# Shaping a nanobody for a Bacillaceae helix-turn-helix protein

A tryptophan stands out from a helix near the C-terminus of our target, a helix-turn-helix domain-containing protein from Bacillaceae. The binder is a 118-residue nanobody whose starting design closes around that ring. Every structure and outcome here is a prediction, with no binding measurements behind it.

Target: MQIKSGNIEGFEQYSQFSSLKEFNTHMEMWLSVHKKDFSKGGLVGLKRLVRFSAKVPGVSNAKIGTILKAIHEEYHDNGISRSTFKRMIQKAIKIGIMTVHETERKNGSQSSNLYVFNRFPQSEPPKEEEMDHPKTSNLSKTNKQEINKRKEEPSVEIDHTFVSDRVPKAFVQLVKYFFSDAKTIEEYWHMVNIAAYRGDREKEKDQVLATAIESFKQLVRKLKTKAIVKKPIAYFYGILEKKFDELYFEELWEMGVRLKGQV

Starting nanobody: EVQLVESGGGLVQPGGSLRLSCAASDYTGIPDSMGWYRQAPGKGREFVAAITSGGSTLYADSVKGRFTISRDNSKNTVYLQMNSLRAEDTAVYYCAALLDRDVPPFYWGQGTQVTVSS

Folding the sequences together gives this model.
């Protein structure tokens, strides 16, 4: 549980391959020996995970749902179940084709799995080895230089006209009527980004913005009641989490319209 | 392996009401969500309503305000109260359950016919 979630580019040190061509060669060797150990559906899942492991050869942090959706779309309702995919993963681990690691977000919650493919073994008996990590502590120190002169900045409260361009204007235009200082508006948008990242929605920019606006309107409605809200930003974050859960629920039940099933 | 058994279908006049039930048996847990699809003659399958174990609900626009979904987790049973029924609600109604939110395969009932007389 030590591995932080992030973009796949941040996991290059976990790759055991110098190129995509080398990775593909090892996978061909693995399958030449072990193809019979997998069901037809399991092989579909494995081969698709290999495709998701191309950008950083032999490493993927794709969500299971994303992989299954891609298979479903390619095979026109002849996708595979999550259970079939999970059984394939367990068999691949037992054989030694890959290791799987949990990742966590900065708040400690579990994120997607990290799949790390292994090299095909040579003829000699391999020794048991843990997955190699870069042993240079300097990688963990690469960001220290960006922490320089924070204490030198004046603490000046400034209005919403100074909000960073990173915050969508539609969000600023709504929030400024309730919290007018730039720092507060940016903190609320930061909560949106955290919730979206935790909900695996960070790539869905329009959906994230729409959810943020609706969540803030709901906060305002609560603040207009006689109920006491001691920490409005924490309440706002709770609304965001719930709305992202509801979107996932909606997506699952929309999938059921298209899946093959008994009639 | 879980089995879903629907009941409560039948023939009703326009403007009438029906209450569908679906019980999940042979399952010791609580399904993450349960709900209903329907399929009218000559049409594709259509989502109707779903509810999570925590009580969050989802409705198709065509039934919103007329249908109410509820569940009793102690019985692993989902209910669909259908009010103000119209001819276009005529369909086979299928119960569905998703046992784990991370495992998309749905379990399906056999279906129960709802007919709104013309």
């Amino acid at each position: 549980m030590q591995i932080k979630s992030g973009n796949i580019e941040g996991f290059e040190q976990y790759s055991q391959f110098s190129s995509l061509k080398e990775f593909n060669t090892h996978m061909e060797m693995w399958l030449s020996v072990h193809k019979k150990d997998f069901s037809k559906g399991g092989l579909v899942g494995l081969k698709r995970l290999v495709r998701f492991s191309a950008k950083v050869p032999g490493v993927s942090n794709a969500k299971i749902g994303t992989i299954l959706k891609a298979i479903h779309e390619e095979y026109h309702d002849n996708g595979i179940s999550r259970s079939t995919f999970k059984r394939m993963i367990q068999k691949a681990i037992k054989i030694g084709i890959m290791t799987v690691h949990e990742t966590e977000r900065k708040n400690g919650s579990q994120s997607s799995n990290l799949y790390v493919f292994n090299r095909f073994p040579q003829s000699e008996p391999p020794k048991e080895e843990e997955m190699d990590h870069p042993k240079t502590s300097n990688l963990s120190k690469t960001n220290k230089q960006e922490i320089n002169k924070r204490k030198e900045e004046p603490s000046v409260e400034i209005d919403h006209t100074f909000v960073s361009d990173r915050v969508p204007k539609a969000f600023v235009q709504l929030v400024k009527y309730f919290f007018s200082d730039a720092k507060t508006i940016e903190e609320y948008w930061h909560m949106v980004n955290i919730a979206a990242y935790r909900g695996d929605r960070e790539k869905e920019k329009d959906q994230v913005l729409a959810t943020a606006i609706e969540s803030f309107k709901q906060l305002v409605r609560k603040l207009k009641t006689k109920a006491i809200v001691k920490k409005p930003i924490a309440y706002f974050y709770g609304i965001l989490e719930k709305k992202f859960d509801e979107l996932y629920f909606e997506e699952l039940w929309e999938m059921g319209v298209r899946l093959k099933g008994q009639v | 392996e879980v089995q879903l058994v629907e009941s409560g279908g039948g023939l009703v006049q326009p403007g009438g009401s029906l209450r569908l039930s679906c019980a999940a048996s042979d399952y010791t847990g609580i399904p993450d969500s349960m709900g209903w699809y329907r399929q009218a003659p000559g049409k594709g399958r259509e989502f109707v309503a779903a509810i999570t174990s925590g009580g969050s609900t989802l409705y198709a626009d065509s039934v919103k305000g007329r249908f109410t979904i509820s569940r009793d987790n102690s019985k692993n049973t989902v209910y669909l109260q259908m009010n103000s029924l119209r001819a276009e609600d005529t369909a086979v109604y299928y119960c569905a359950a998703l046992l784990d939110r991370d495992v998309p395969p749905f379990y399906w009932g056999q279906g129960t016919q709802v007919t709104v007389s013309s």

Both chains are numbered sequentially, without an antibody numbering scheme. The tryptophan is the target's Trp253, surrounded by the binder's Ser33, Tyr37, Phe47, Ala50 and Ala96. Each trial changes the running best, initially this starting design.

## G35W

What does tryptophan do in place of CDR1's Gly35? Predicted affinity falls sharply. The glycine only grazes the target's Trp253, and the variant has no reliable pose. A bulky ring probably takes up room that Trp253 needs.

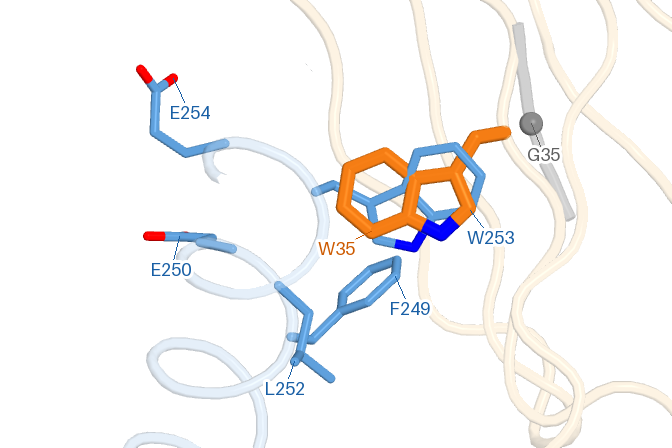
G35W beside target Phe249, Leu252 and Trp253, with the old side chain gray, the new one orange and target residues blue. Dashes in these pictures mark polar contacts in a single prediction; the text goes by what most predictions agree on, which may be fewer bonds.

## I51L

Does swapping CDR2's Ile51 for leucine matter? Predicted affinity is about the same. The pose shifts, but both isomers merely brush the target's Phe249, so Ile51 stays.

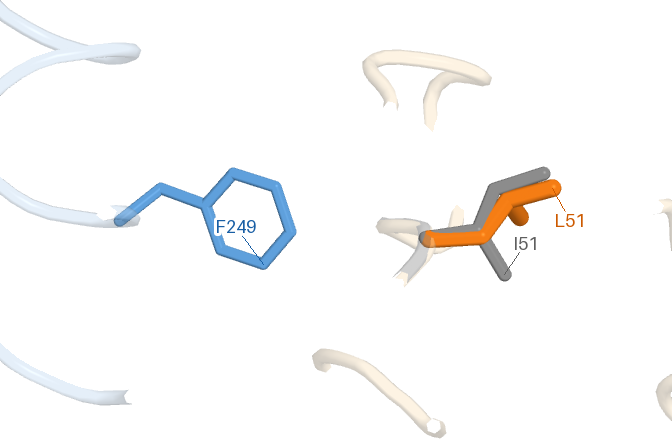
I51L near target Phe249.

## R101Q

How does glutamine compare with CDR3's Arg101? It makes a better predicted binder. Arginine forms a salt bridge with the target's Asp245, lies against Tyr248 and hydrogen-bonds to it through the backbone. In a shifted pose, glutamine instead rests on target Ile64 and makes a backbone hydrogen bond to Lys86.

The binder's Asp102 picks up target Tyr248 and Leu252, while its Leu98 reaches Trp253. Shedding a positive charge may let the loop settle near the target's basic Arg82 and Lys86. R101Q joins the running best.

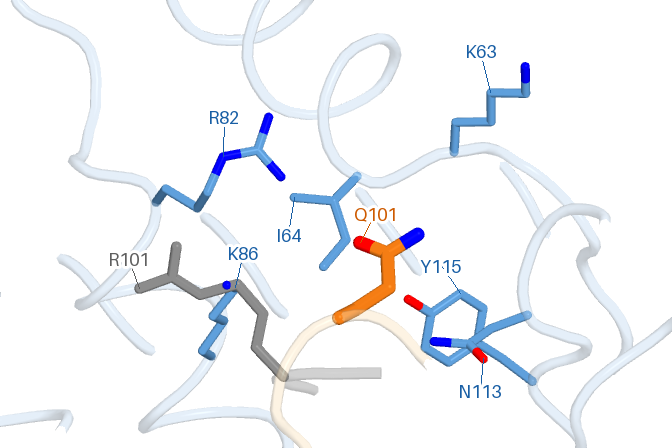
R101Q among target Ile64, Arg82 and Lys86.

## L58F/L99P

What about phenylalanine at CDR2's Leu58 together with proline at CDR3's Leu99? The pair is expected to hurt badly. Leu58 sits against the target's Phe249 and Glu250, while Leu99 hardly reaches Glu102 and Gln110. The variant yields no dependable pose, and this trial cannot separate the two changes.

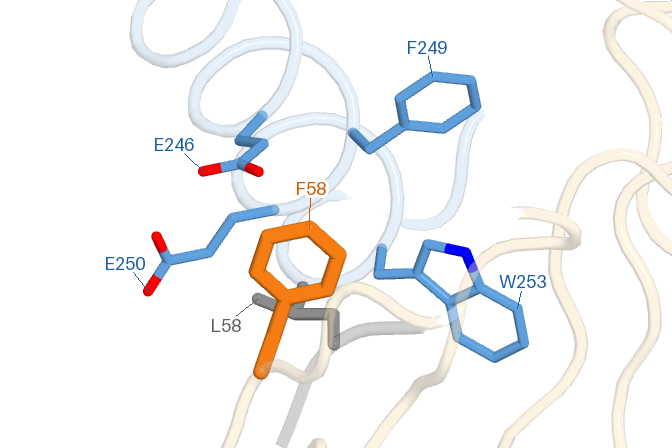
L58F beside target Glu246, Phe249, Glu250 and Trp253.

## G35K

How does lysine fare at the binder's Gly35? It gives a far poorer predicted binder. As with tryptophan, no convincing pose emerges. Two very different side chains have the same effect, suggesting a lack of space beside the target's Trp253.

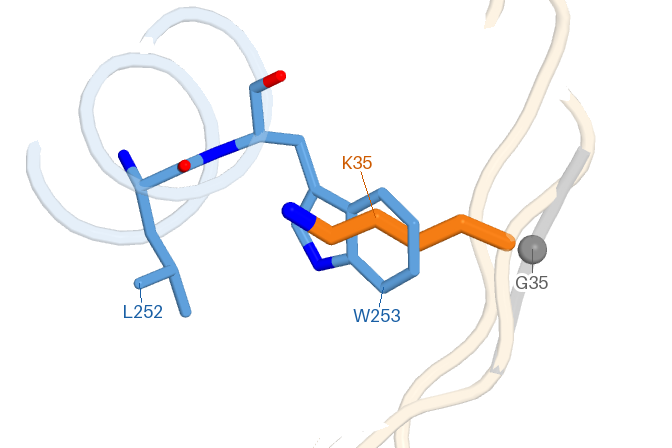
G35K next to target Leu252 and Trp253.

## S56T

Does threonine at CDR2's Ser56 make a difference? Predicted affinity holds roughly steady. Either residue only skims the target's Phe249. The binder's Val103 gains a contact with target Lys47, to no evident benefit, and Ser56 stays.

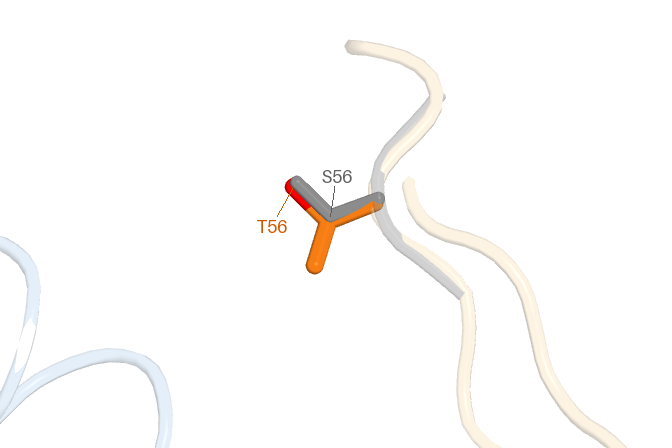
S56T, with no target residue close enough to draw.

## T52D

What happens when CDR2's Thr52 becomes aspartate? Predicted affinity decreases. Threonine rests against the target's Phe249, whereas the variant's pose is uncertain. A carboxylate is probably a poor substitute for a methyl group against that aromatic ring.

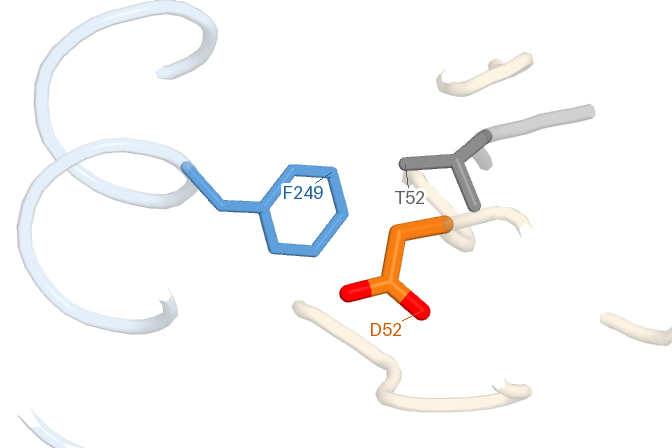
T52D beside target Phe249.

## L99P/P105I

What if CDR3 gains a proline at 99 and trades Pro105 for isoleucine? Predicted affinity rises. Pro99, like the leucine, stays on the fringe of target Glu102 and Gln110. Pro105 has no lasting contact, but Ile105 lies along the target's strand at Val100, His101 and Glu102.

The binder's Gln101 gains target Leu252 and a backbone hydrogen bond to Tyr248, and its Asp102 gains Ile64, while Asp102 and Phe106 both leave Leu252. The new strand contact is a plausible explanation, though proline may also shape the loop. Both changes carry forward.

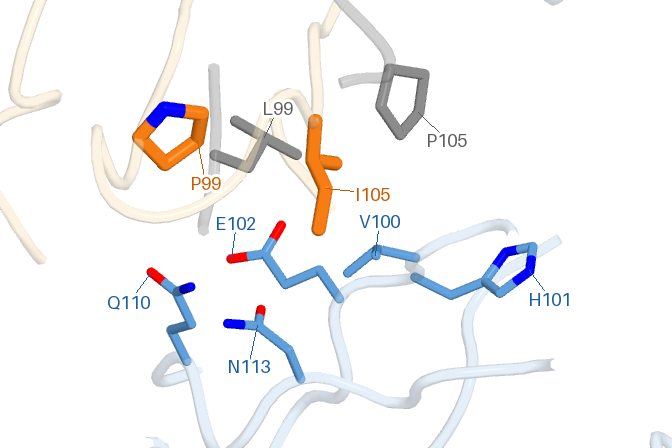
L99P/P105I alongside target Val100, His101, Glu102, Gln110 and Asn113.

## L58F

How does phenylalanine at the binder's position 58 do alone? Predicted affinity falls steeply. The ring keeps leucine's contacts with target Phe249 and Glu250 and adds Glu246. Elsewhere, the binder's Phe106 regains target Leu252, but Gln101 loses it, Val103 loses Val100 and Trp108 loses Gly256.

The larger side chain may disturb how the whole nanobody sits. It could also account for the earlier L58F/L99P result.

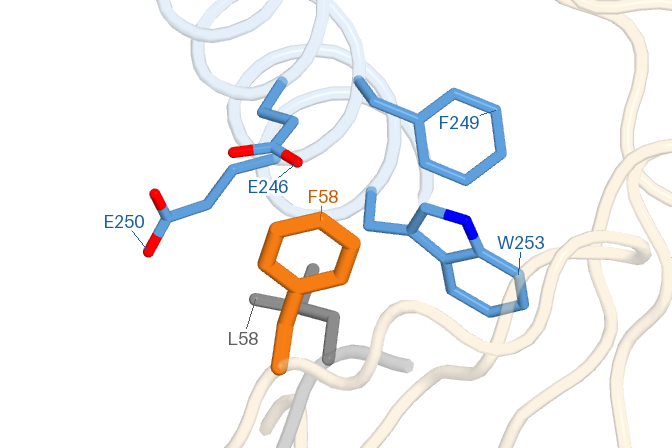
L58F against target Glu246, Phe249, Glu250 and Trp253.

## S56T

What does threonine at the binder's position 56 do with the present CDR3? This time it is expected to hurt. Serine's glancing contact with target Phe249 gives way to threonine pressing on Glu246, and the binder's Gln101 loses target Leu252. Given the earlier neutral result, the extra methyl's effect seems to depend on the rest of the design.

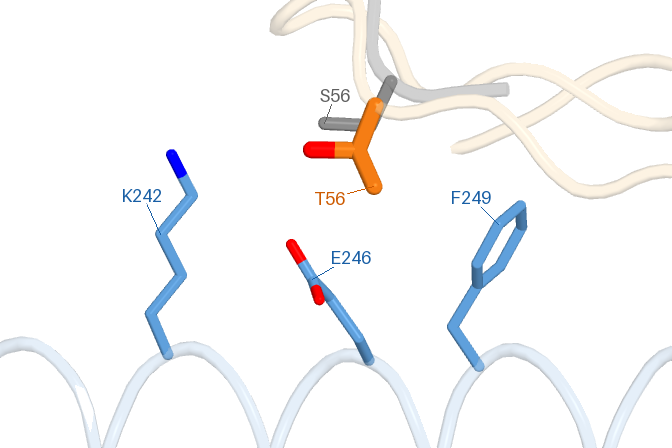
S56T near target Lys242, Glu246 and Phe249.

## T28N

Does asparagine differ from CDR1's Thr28? Predicted affinity is essentially unchanged. Threonine lightly touches the target's loop at Gly108 and Ser109, and asparagine just adds a faint contact with Asn107. Thr28 remains.

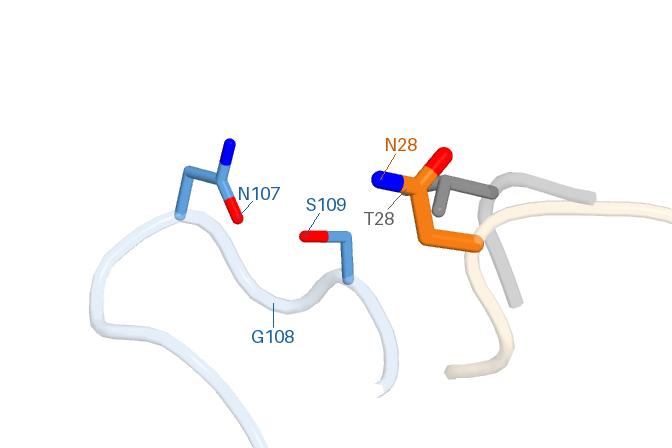
T28N beside target Asn107, Gly108 and Ser109.

## I51W/P104D

How does tryptophan at CDR2's Ile51 combine with aspartate at CDR3's Pro104? The result is a poorer predicted binder. Trp51 loses isoleucine's faint contact with target Phe249. Pro104 nestles against target Ile93, Leu252 and Met255, whereas aspartate only brushes Gln90, Met255 and Leu259.

As the pose shifts, the binder's Ser56 and Leu58 meet target Glu246, but Gln101 loses Leu252, and Val103 and Ile105 lose Val100. A charge on a hydrophobic patch is a plausible cause, though neither change is tested alone.

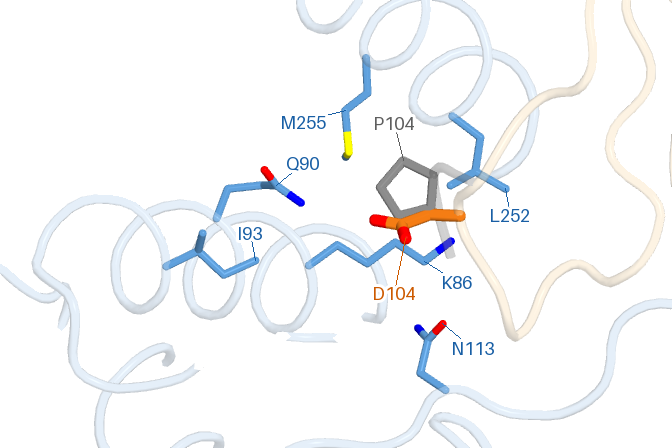
P104D among target Gln90, Ile93, Leu252 and Met255.

## I105T

Can threonine stand in for CDR3's Ile105? Predicted affinity decreases. Isoleucine covers target Val100, His101 and Glu102, while threonine holds no steady contact. The binder's Gln101, Val103 and Pro104 also lose their respective target partners Leu252, Val100 and Ile93. Since proline makes no lasting contact here either, a larger hydrophobic side chain appears to anchor the loop.

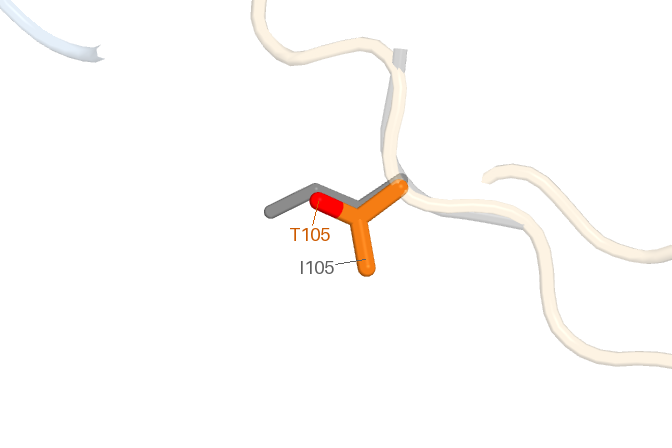
I105T, with no target residue within drawing range.

## A50P/D102K

What follows from proline at CDR2's Ala50 and lysine at CDR3's Asp102? Predicted affinity falls. Pro50 keeps alanine's contact with target Trp253 and adds Phe249. Asp102 rests on target Ile64 and forms salt bridges with Arg82 and Lys86, but in the shifted pose lysine ends up near another positive charge, Arg198.

Among other rearrangements, the binder's Phe47 slips from target Trp253 to Glu254, and Leu58 leaves Phe249. Charge reversal is a likely contributor, but proline may share the blame.

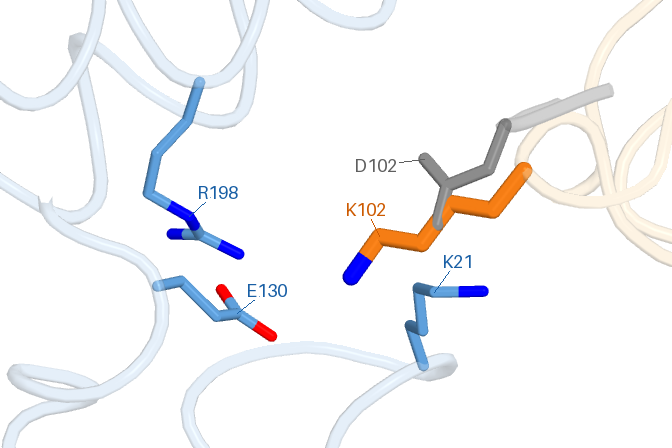
D102K near target Lys21, Glu130 and Arg198.

## L98I

Does isoleucine at CDR3's Leu98 change anything? Predicted affinity increases. Both isomers lie against target Leu252 and Trp253, so local contacts do not explain the gain. Farther off, the binder's Thr28 gains a hydrogen bond to the backbone of target Gly108, and its Asp100 gains one to Asn113. Branching closer to the backbone may subtly reposition the loops. L98I is kept.

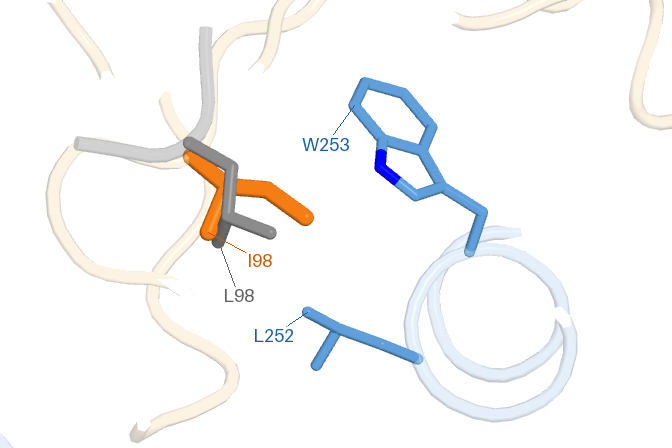
L98I against target Leu252 and Trp253.

## The final design

The best design overall carries L98I/L99P/R101Q/P105I, all in CDR3. It is a far better predicted binder than the start, although its modelled interface is only moderately confident.

Final nanobody: EVQLVESGGGLVQPGGSLRLSCAASDYTGIPDSMGWYRQAPGKGREFVAAITSGGSTLYADSVKGRFTISRDNSKNTVYLQMNSLRAEDTAVYYCAAIPDQDVPIFYWGQGTQVTVSS

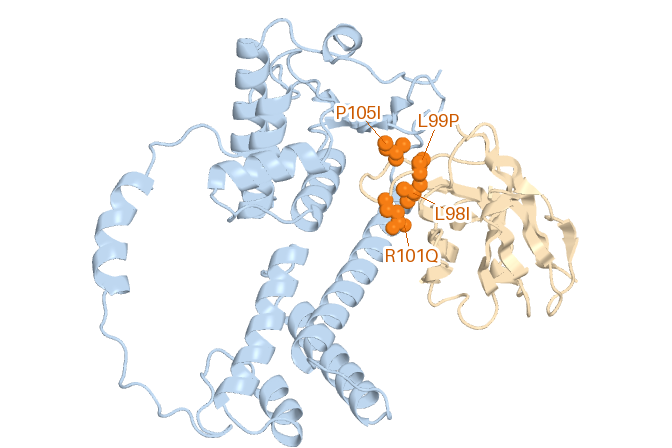
The final complex, target pale blue and binder pale orange, with side chains that differ from the start as orange spheres.

## What this target wants

The predictions favor a close fit around the target's Phe249, Leu252 and Trp253. On the binder, that means small Ser33, Ala50 and Ala96, aromatic Tyr37, Phe47 and Phe106, and aliphatic Leu58 and Ile98, with glycine leaving room at 35 and threonine at 52.

In CDR3, they favor neutral glutamine over arginine at 101 and isoleucine at 105 against the target's Val100 to Glu102 strand. With less certainty, because the evidence comes from paired changes, they favor Asp102 facing target Arg82 and Lys86, and Pro104 on target Ile93 and Met255.

The changes to avoid are bulk at binder position 35, phenylalanine at 58, aspartate at 52 and threonine at 105. Threonine at 56 is predicted to be neutral at best.